Target: methyltransferase domain-containing protein

Target sequence: MNTFSDPQNIVEQGDFFPGQEVADFGVGSGAYTMAIARKIAGDPKSRVFAIDVQRDLLDRVASEAENEHLDSVNVVWGDLETQGGSRLKDASVSAVVIANTLFQLEDKKAVLKEAWRVLRSDGRLIIVDWSESFGNIGPKEDHVVTEATAKTLTEETGFIFDRNLKAGEHHYGFMSRKN

Starting minibinder: DEEFREAFYRILDEAERLIAQAKSAEDLEYVIERIAKFMEENPDKLSPRAEYRLIALREEAGRRKEEFER

All structures are computed models, and every binding outcome is a prediction drawn from them, not a measurement.

## Variant 1

The binder substitutions are Arg49→Lys and Leu57→Tyr. Arg49 forms a salt bridge with target Glu81 and hydrogen-bonds to target Gln104; Leu57 rests against target Arg60.

The variant is a stronger predicted binder than the start and becomes the working design. Lys49 keeps both interactions and adds the target's Gln104 backbone and Glu106. Tyr57 hydrogen-bonds to target Asp56 and covers target Leu57 and Arg60. Either gain could be responsible.

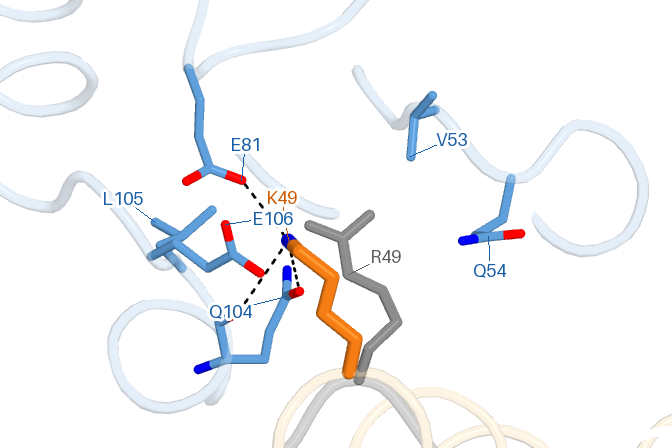
Arg49→Lys near target Glu81 and Gln104, with the old side chain gray, the new one orange and target residues blue. The close-ups each come from a single predicted structure, whose polar contacts are dashed; the text counts only contacts that most of the models share.

## Variant 2

Pro48→Ala replaces a ring nestled against target Phe103, Gln104 and His143; Glu59→Arg reverses a charge skirting target Ser29 and Asn100.

Predicted affinity is severely compromised. No reliable pose emerges, so lost proline packing is only a possible cause.

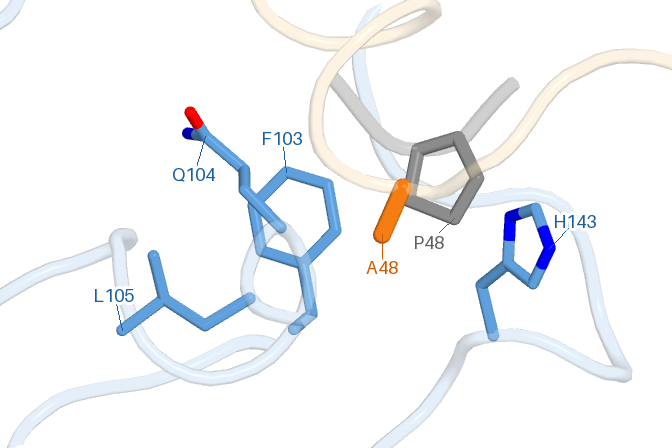
Pro48→Ala beside target Phe103, Gln104 and His143.

## Variant 3

Ser47→Thr alters a loop residue grazing target His143, and Glu66→Arg replaces a hydrogen-bond partner of the target's Met1 backbone.

Computed affinity is similar, and the working design stands. Thr47 still grazes His143 and Arg66 only brushes target Asn2, suggesting that both positions are peripheral.

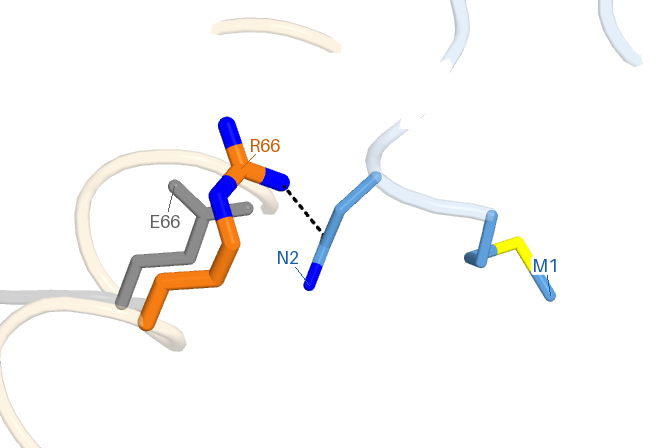
Glu66→Arg near target Met1 and Asn2.

## Variant 4

This variant combines Ser47→Ala, Glu51→His and Glu59→Tyr. Ser47 and Glu59 make marginal contact, whereas Glu51 lies against target Pro139 and hydrogen-bonds to the target's His143 and Lys140 backbone.

The prediction is that it may well bind far less tightly. Its placement is uncertain, though disruption of Glu51's hydrogen bonds is plausible.

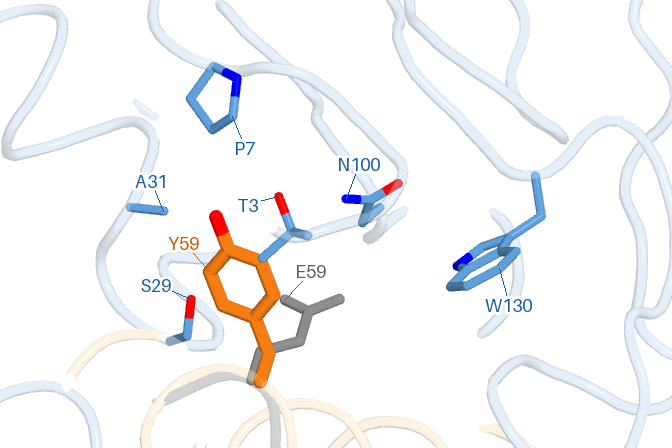
Glu59→Tyr, overlaid on the earlier pose, near target Ser29 and Asn100.

## Variant 5

Pro43→Tyr accompanies Ser47→Thr and Arg64→Lys. Pro43 makes a backbone hydrogen bond to target Lys140, Ser47 grazes target His143, and Arg64 has no steady partner.

In silico, these substitutions should raise affinity, and all are carried forward. Tyr43 keeps the bond and adds packing against Lys140, which also gains a backbone bond from binder Leu46. Thr47 and Lys64 hardly reach the target. Better seating around Lys140 may help, but no substitution is isolated.

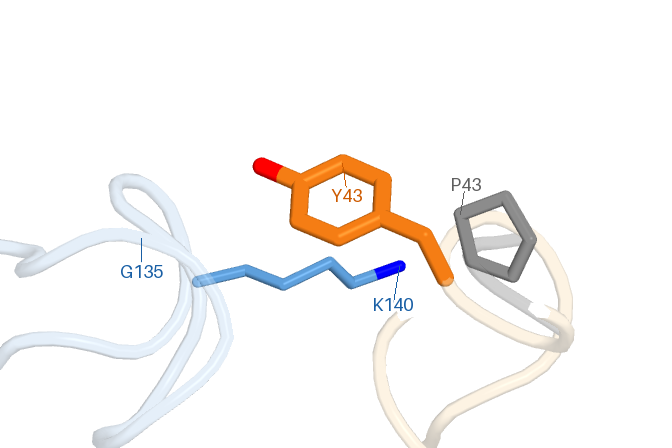
Pro43→Tyr beside target Gly135 and Lys140.

## Variant 6

The substitutions are Met39→Ser and Tyr52→His. Met39 touches target Asn136. Tyr52, on helix 3, sits among target Leu57, Thr101, Phe103 and Gln104, hydrogen-bonding to the target's Asp52 and its Val27 and Gly28 backbones.

This is a much weaker predicted binder than the working design. Ser39 loses steady contact, and His52 trades the tyrosine's hydrogen bonds for bonding to target Gln54. Histidine is probably too short to span the pocket.

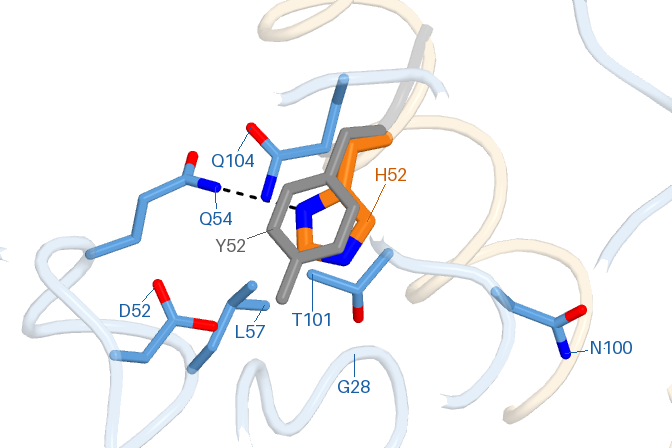
Tyr52→His among target Gly28, Asp52, Gln54 and Gln104.

## Variant 7

Leu46→Phe, Thr47→Phe and Tyr52→Phe come together. Leu46 has the backbone bond to target Lys140, Thr47 grazes target His143, and Tyr52 bonds to target Val27, Gly28 and Asp52.

Modelled affinity is heavily compromised, with no dependable pose. Removing the tyrosine hydroxyl and crowding the loop could each contribute.

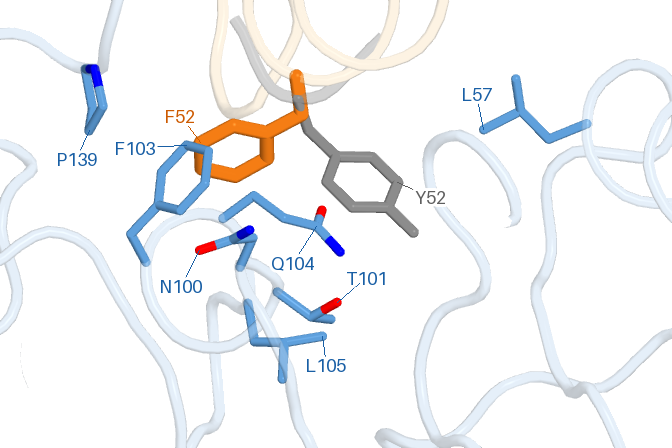
Tyr52→Phe, overlaid on the earlier pose, near target Thr101 and Phe103.

## Variant 8

Lys49→Arg and Tyr57→Ser are joined by Glu67→Tyr. Lys49 engages target Glu81, Gln104 and Glu106; Tyr57 meets target Asp56, Leu57 and Arg60; Glu67 lies near the like-charged target Glu64.

Computed affinity is lower than the working design's. Arg49 retains only the salt bridge, Ser57 scarcely reaches Arg60, and Tyr67 finds no steady partner. The lost contacts seem to outweigh any relief of repulsion.

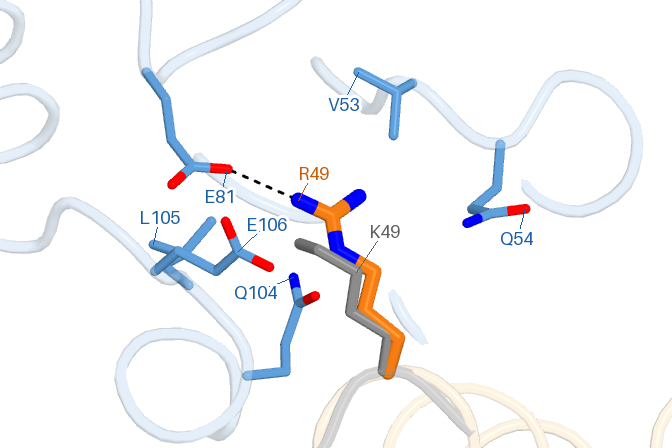
Lys49→Arg near target Glu81, Gln104 and Glu106.

## Variant 9

The substitutions are Glu40→Ala, Glu51→Lys and Lys64→Leu. Glu40 touches target Asn136, Glu51 bonds to target Lys140 and His143, and Lys64 brushes target Glu64.

As modelled, the variant may well bind much less tightly. No pose is trustworthy, but lysine cannot replace glutamate as a hydrogen-bond acceptor and might repel Lys140.

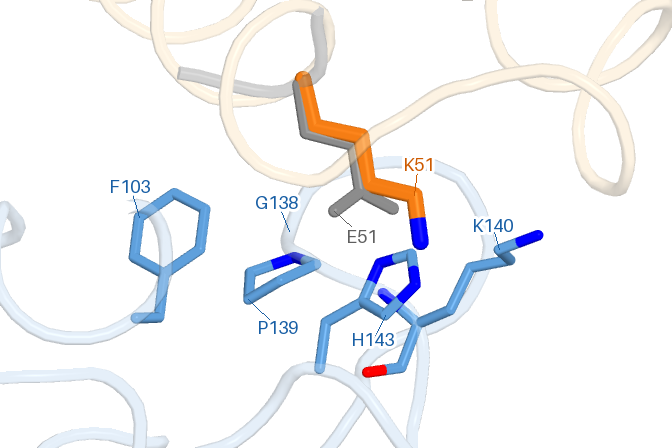
Glu51→Lys, overlaid on the earlier pose, near target Lys140 and His143.

## Variant 10

Pro48→Tyr, Glu51→Phe and Glu60→Phe introduce aromatic rings. Pro48 contacts target Phe103, Gln104 and His143, Glu51 bonds to target Lys140 and His143, and Glu60 pairs with target Arg60.

In silico, the combination should sharply lower affinity. Every ring finds packing, but Glu51's hydrogen bonds, Glu60's salt bridge and Pro48's Phe103 contact disappear. Nonpolar bulk apparently does not compensate.

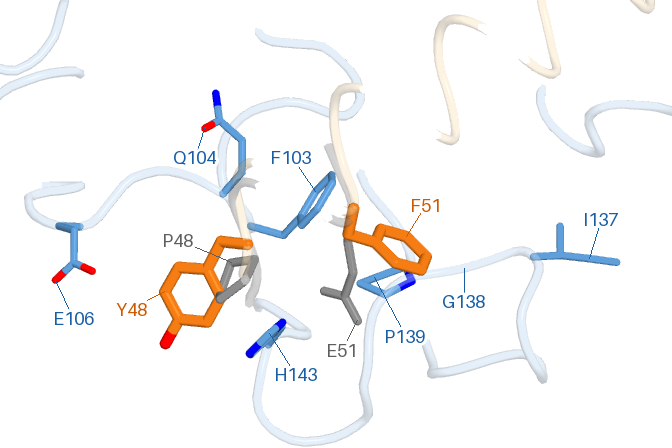
Glu51→Phe and Pro48→Tyr near target Phe103, Pro139 and His143.

## Variant 11

Tyr52→Phe is paired with Arg53→Ile. Tyr52 bonds to target Val27, Gly28 and Asp52; Arg53 bonds to target Gln54 and forms a salt bridge with target Asp56.

The result is a far weaker predicted binder. Phe52 occupies the pocket and Ile53 touches target Gln54 and Leu57, but those polar interactions vanish, as do helix 2's contacts with target Asn136. Filling the pocket appears insufficient without the hydrogen bonds.

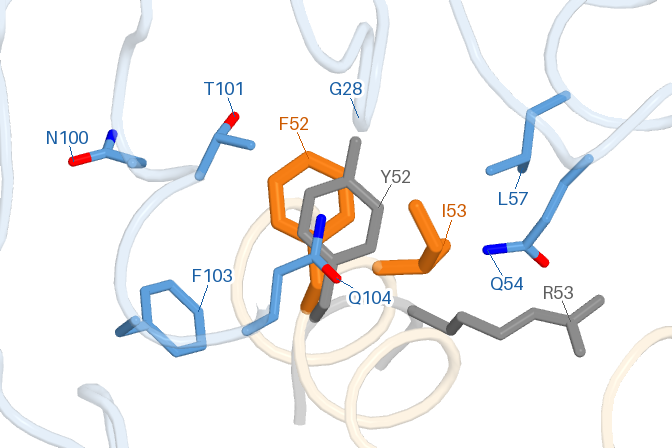
Tyr52→Phe and Arg53→Ile near target Gly28, Gln54 and Phe103.

## Variant 12

Glu16→Ala replaces a helix 1 salt-bridge partner of target Arg60. Arg58→Met changes a residue that leans on target Ile137 and bonds to its backbone.

Predicted affinity is improved, and both enter the working design. Ala16 makes little contact, while Met58 lies against target Phe4 and Ile137; binder Glu59 gains Phe4 packing and a hydrogen bond to target Ser29. Flexible, uncharged methionine may suit this nonpolar patch, although Ala16 could contribute.

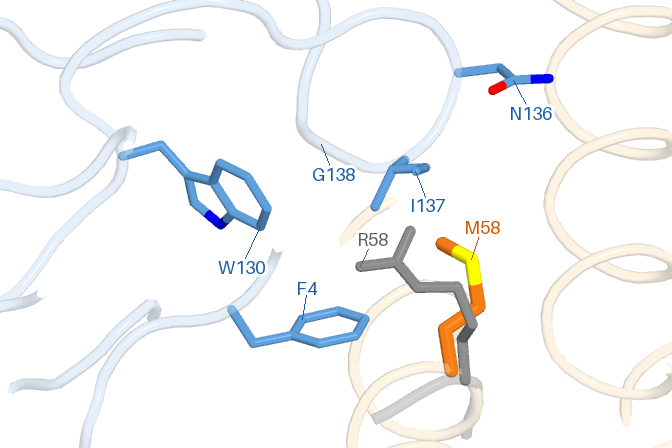
Arg58→Met near target Phe4 and Ile137.

## Variant 13

Ala36→Asp alters a residue with a backbone bond to target Asn136, and Glu60→Leu replaces a salt-bridge partner of target Arg60.

Against the working design, computed affinity is lower. Asp36 adds bonding and packing to Asn136, but Leu60 merely rests on Arg60, and binder Met58 loses target Phe4. The missing charge pair may outweigh the gains.

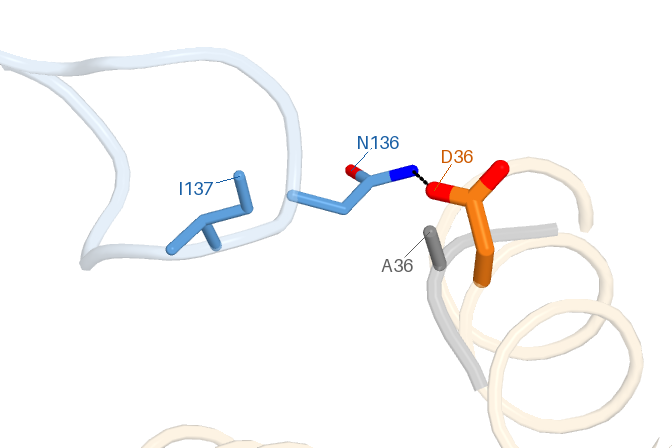
Ala36→Asp beside target Asn136 and Ile137.

## Variant 14

The substitutions are Ala56→Tyr and Glu59→His. Ala56 fits against target Gly28 and Leu57; Glu59 touches target Phe4 and bonds to target Ser29.

The model suggests this pair may well bind far less tightly. Tyr56 bonds to target Arg60, but His59 loses Ser29, and binder Tyr52 loses packing against target Asp52 and Leu57. Bulk at position 56 may unsettle the neighbouring pocket.

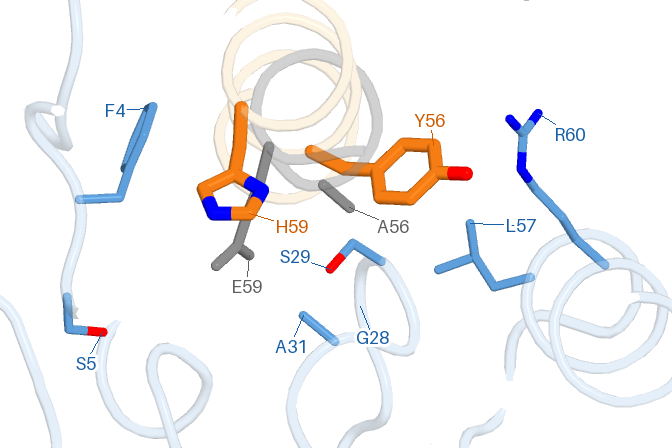
Ala56→Tyr and Glu59→His near target Phe4, Gly28, Ser29 and Arg60.

## Variant 15

Tyr57→Gln replaces the ring contacting target Asp56, Leu57 and Arg60; Met58→Phe changes the residue against target Phe4 and Ile137.

In silico, the pair should lower affinity. Phe58 keeps methionine's partners, whereas Gln57 only grazes Arg60, making loss of the tyrosine the likelier cause.

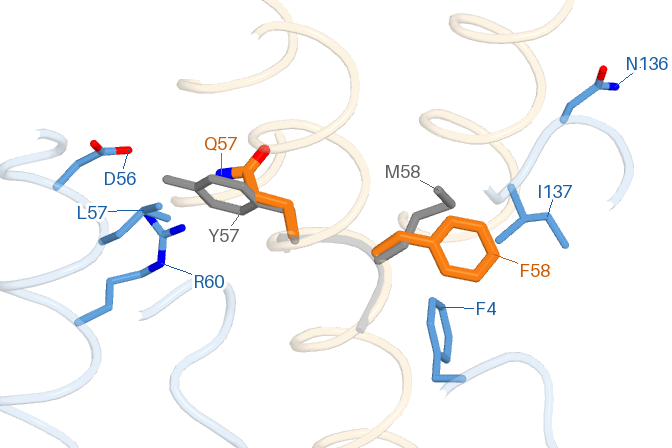
Met58→Phe and Tyr57→Gln near target Phe4, Asp56, Arg60 and Ile137.

## Variant 16

Tyr43→Gly accompanies Thr47→Ser. Tyr43 has packing and a backbone bond with target Lys140; Thr47 brushes target His143.

The variant is predicted to be about as effective a binder, and the working design stands. Gly43 keeps the backbone bond, Ser47 remains marginal, and binder Leu46 loses its Lys140 bond. The ring thus seems dispensable, leaving variant 5's gain unexplained by these contacts.

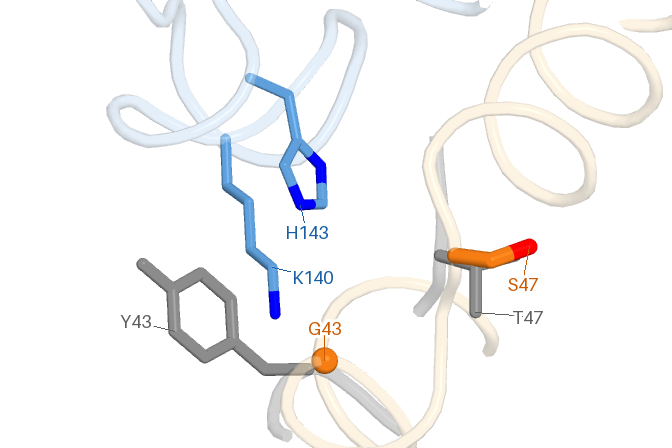
Tyr43→Gly and Thr47→Ser near target Lys140 and His143.

## Final design and target preferences

The best design is variant 12, predicted to bind far better than the start. It carries Glu16→Ala, Pro43→Tyr, Ser47→Thr, Arg49→Lys, Leu57→Tyr, Arg58→Met and Arg64→Lys.

Final sequence: DEEFREAFYRILDEAARLIAQAKSAEDLEYVIERIAKFMEENYDKLTPKAEYRLIAYMEEAGRKKEEFER

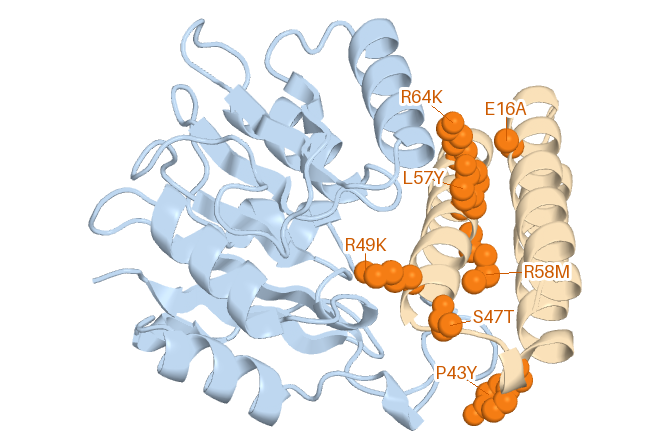
The final complex, with the target pale blue, the binder pale orange and side chains that differ from the start as orange spheres.

Binder helix 3 carries most of the interface; because substitutions come in groups, individual preferences are inferred. The predictions favor tyrosine at 52, bonding to target Asp52 and nearby backbone, and glutamate at 51, bonding to target Lys140 and His143. Around these, they favor compact Pro48 and Ala56, Tyr57 for combined packing and hydrogen bonding, Met58 against target Phe4 and Ile137, and Glu59 beside target Ser29. Binder Lys49, Arg53 and Glu60 complement the charges of target Glu81, Asp56 and Arg60, respectively.

Binder position 43 tolerates tyrosine or glycine, and 47 serine or threonine. The predictions disfavor enlarging 48 or 56, shrinking 57, replacing Glu51 or Tyr52, and trading helix 3's salt bridges for nonpolar packing.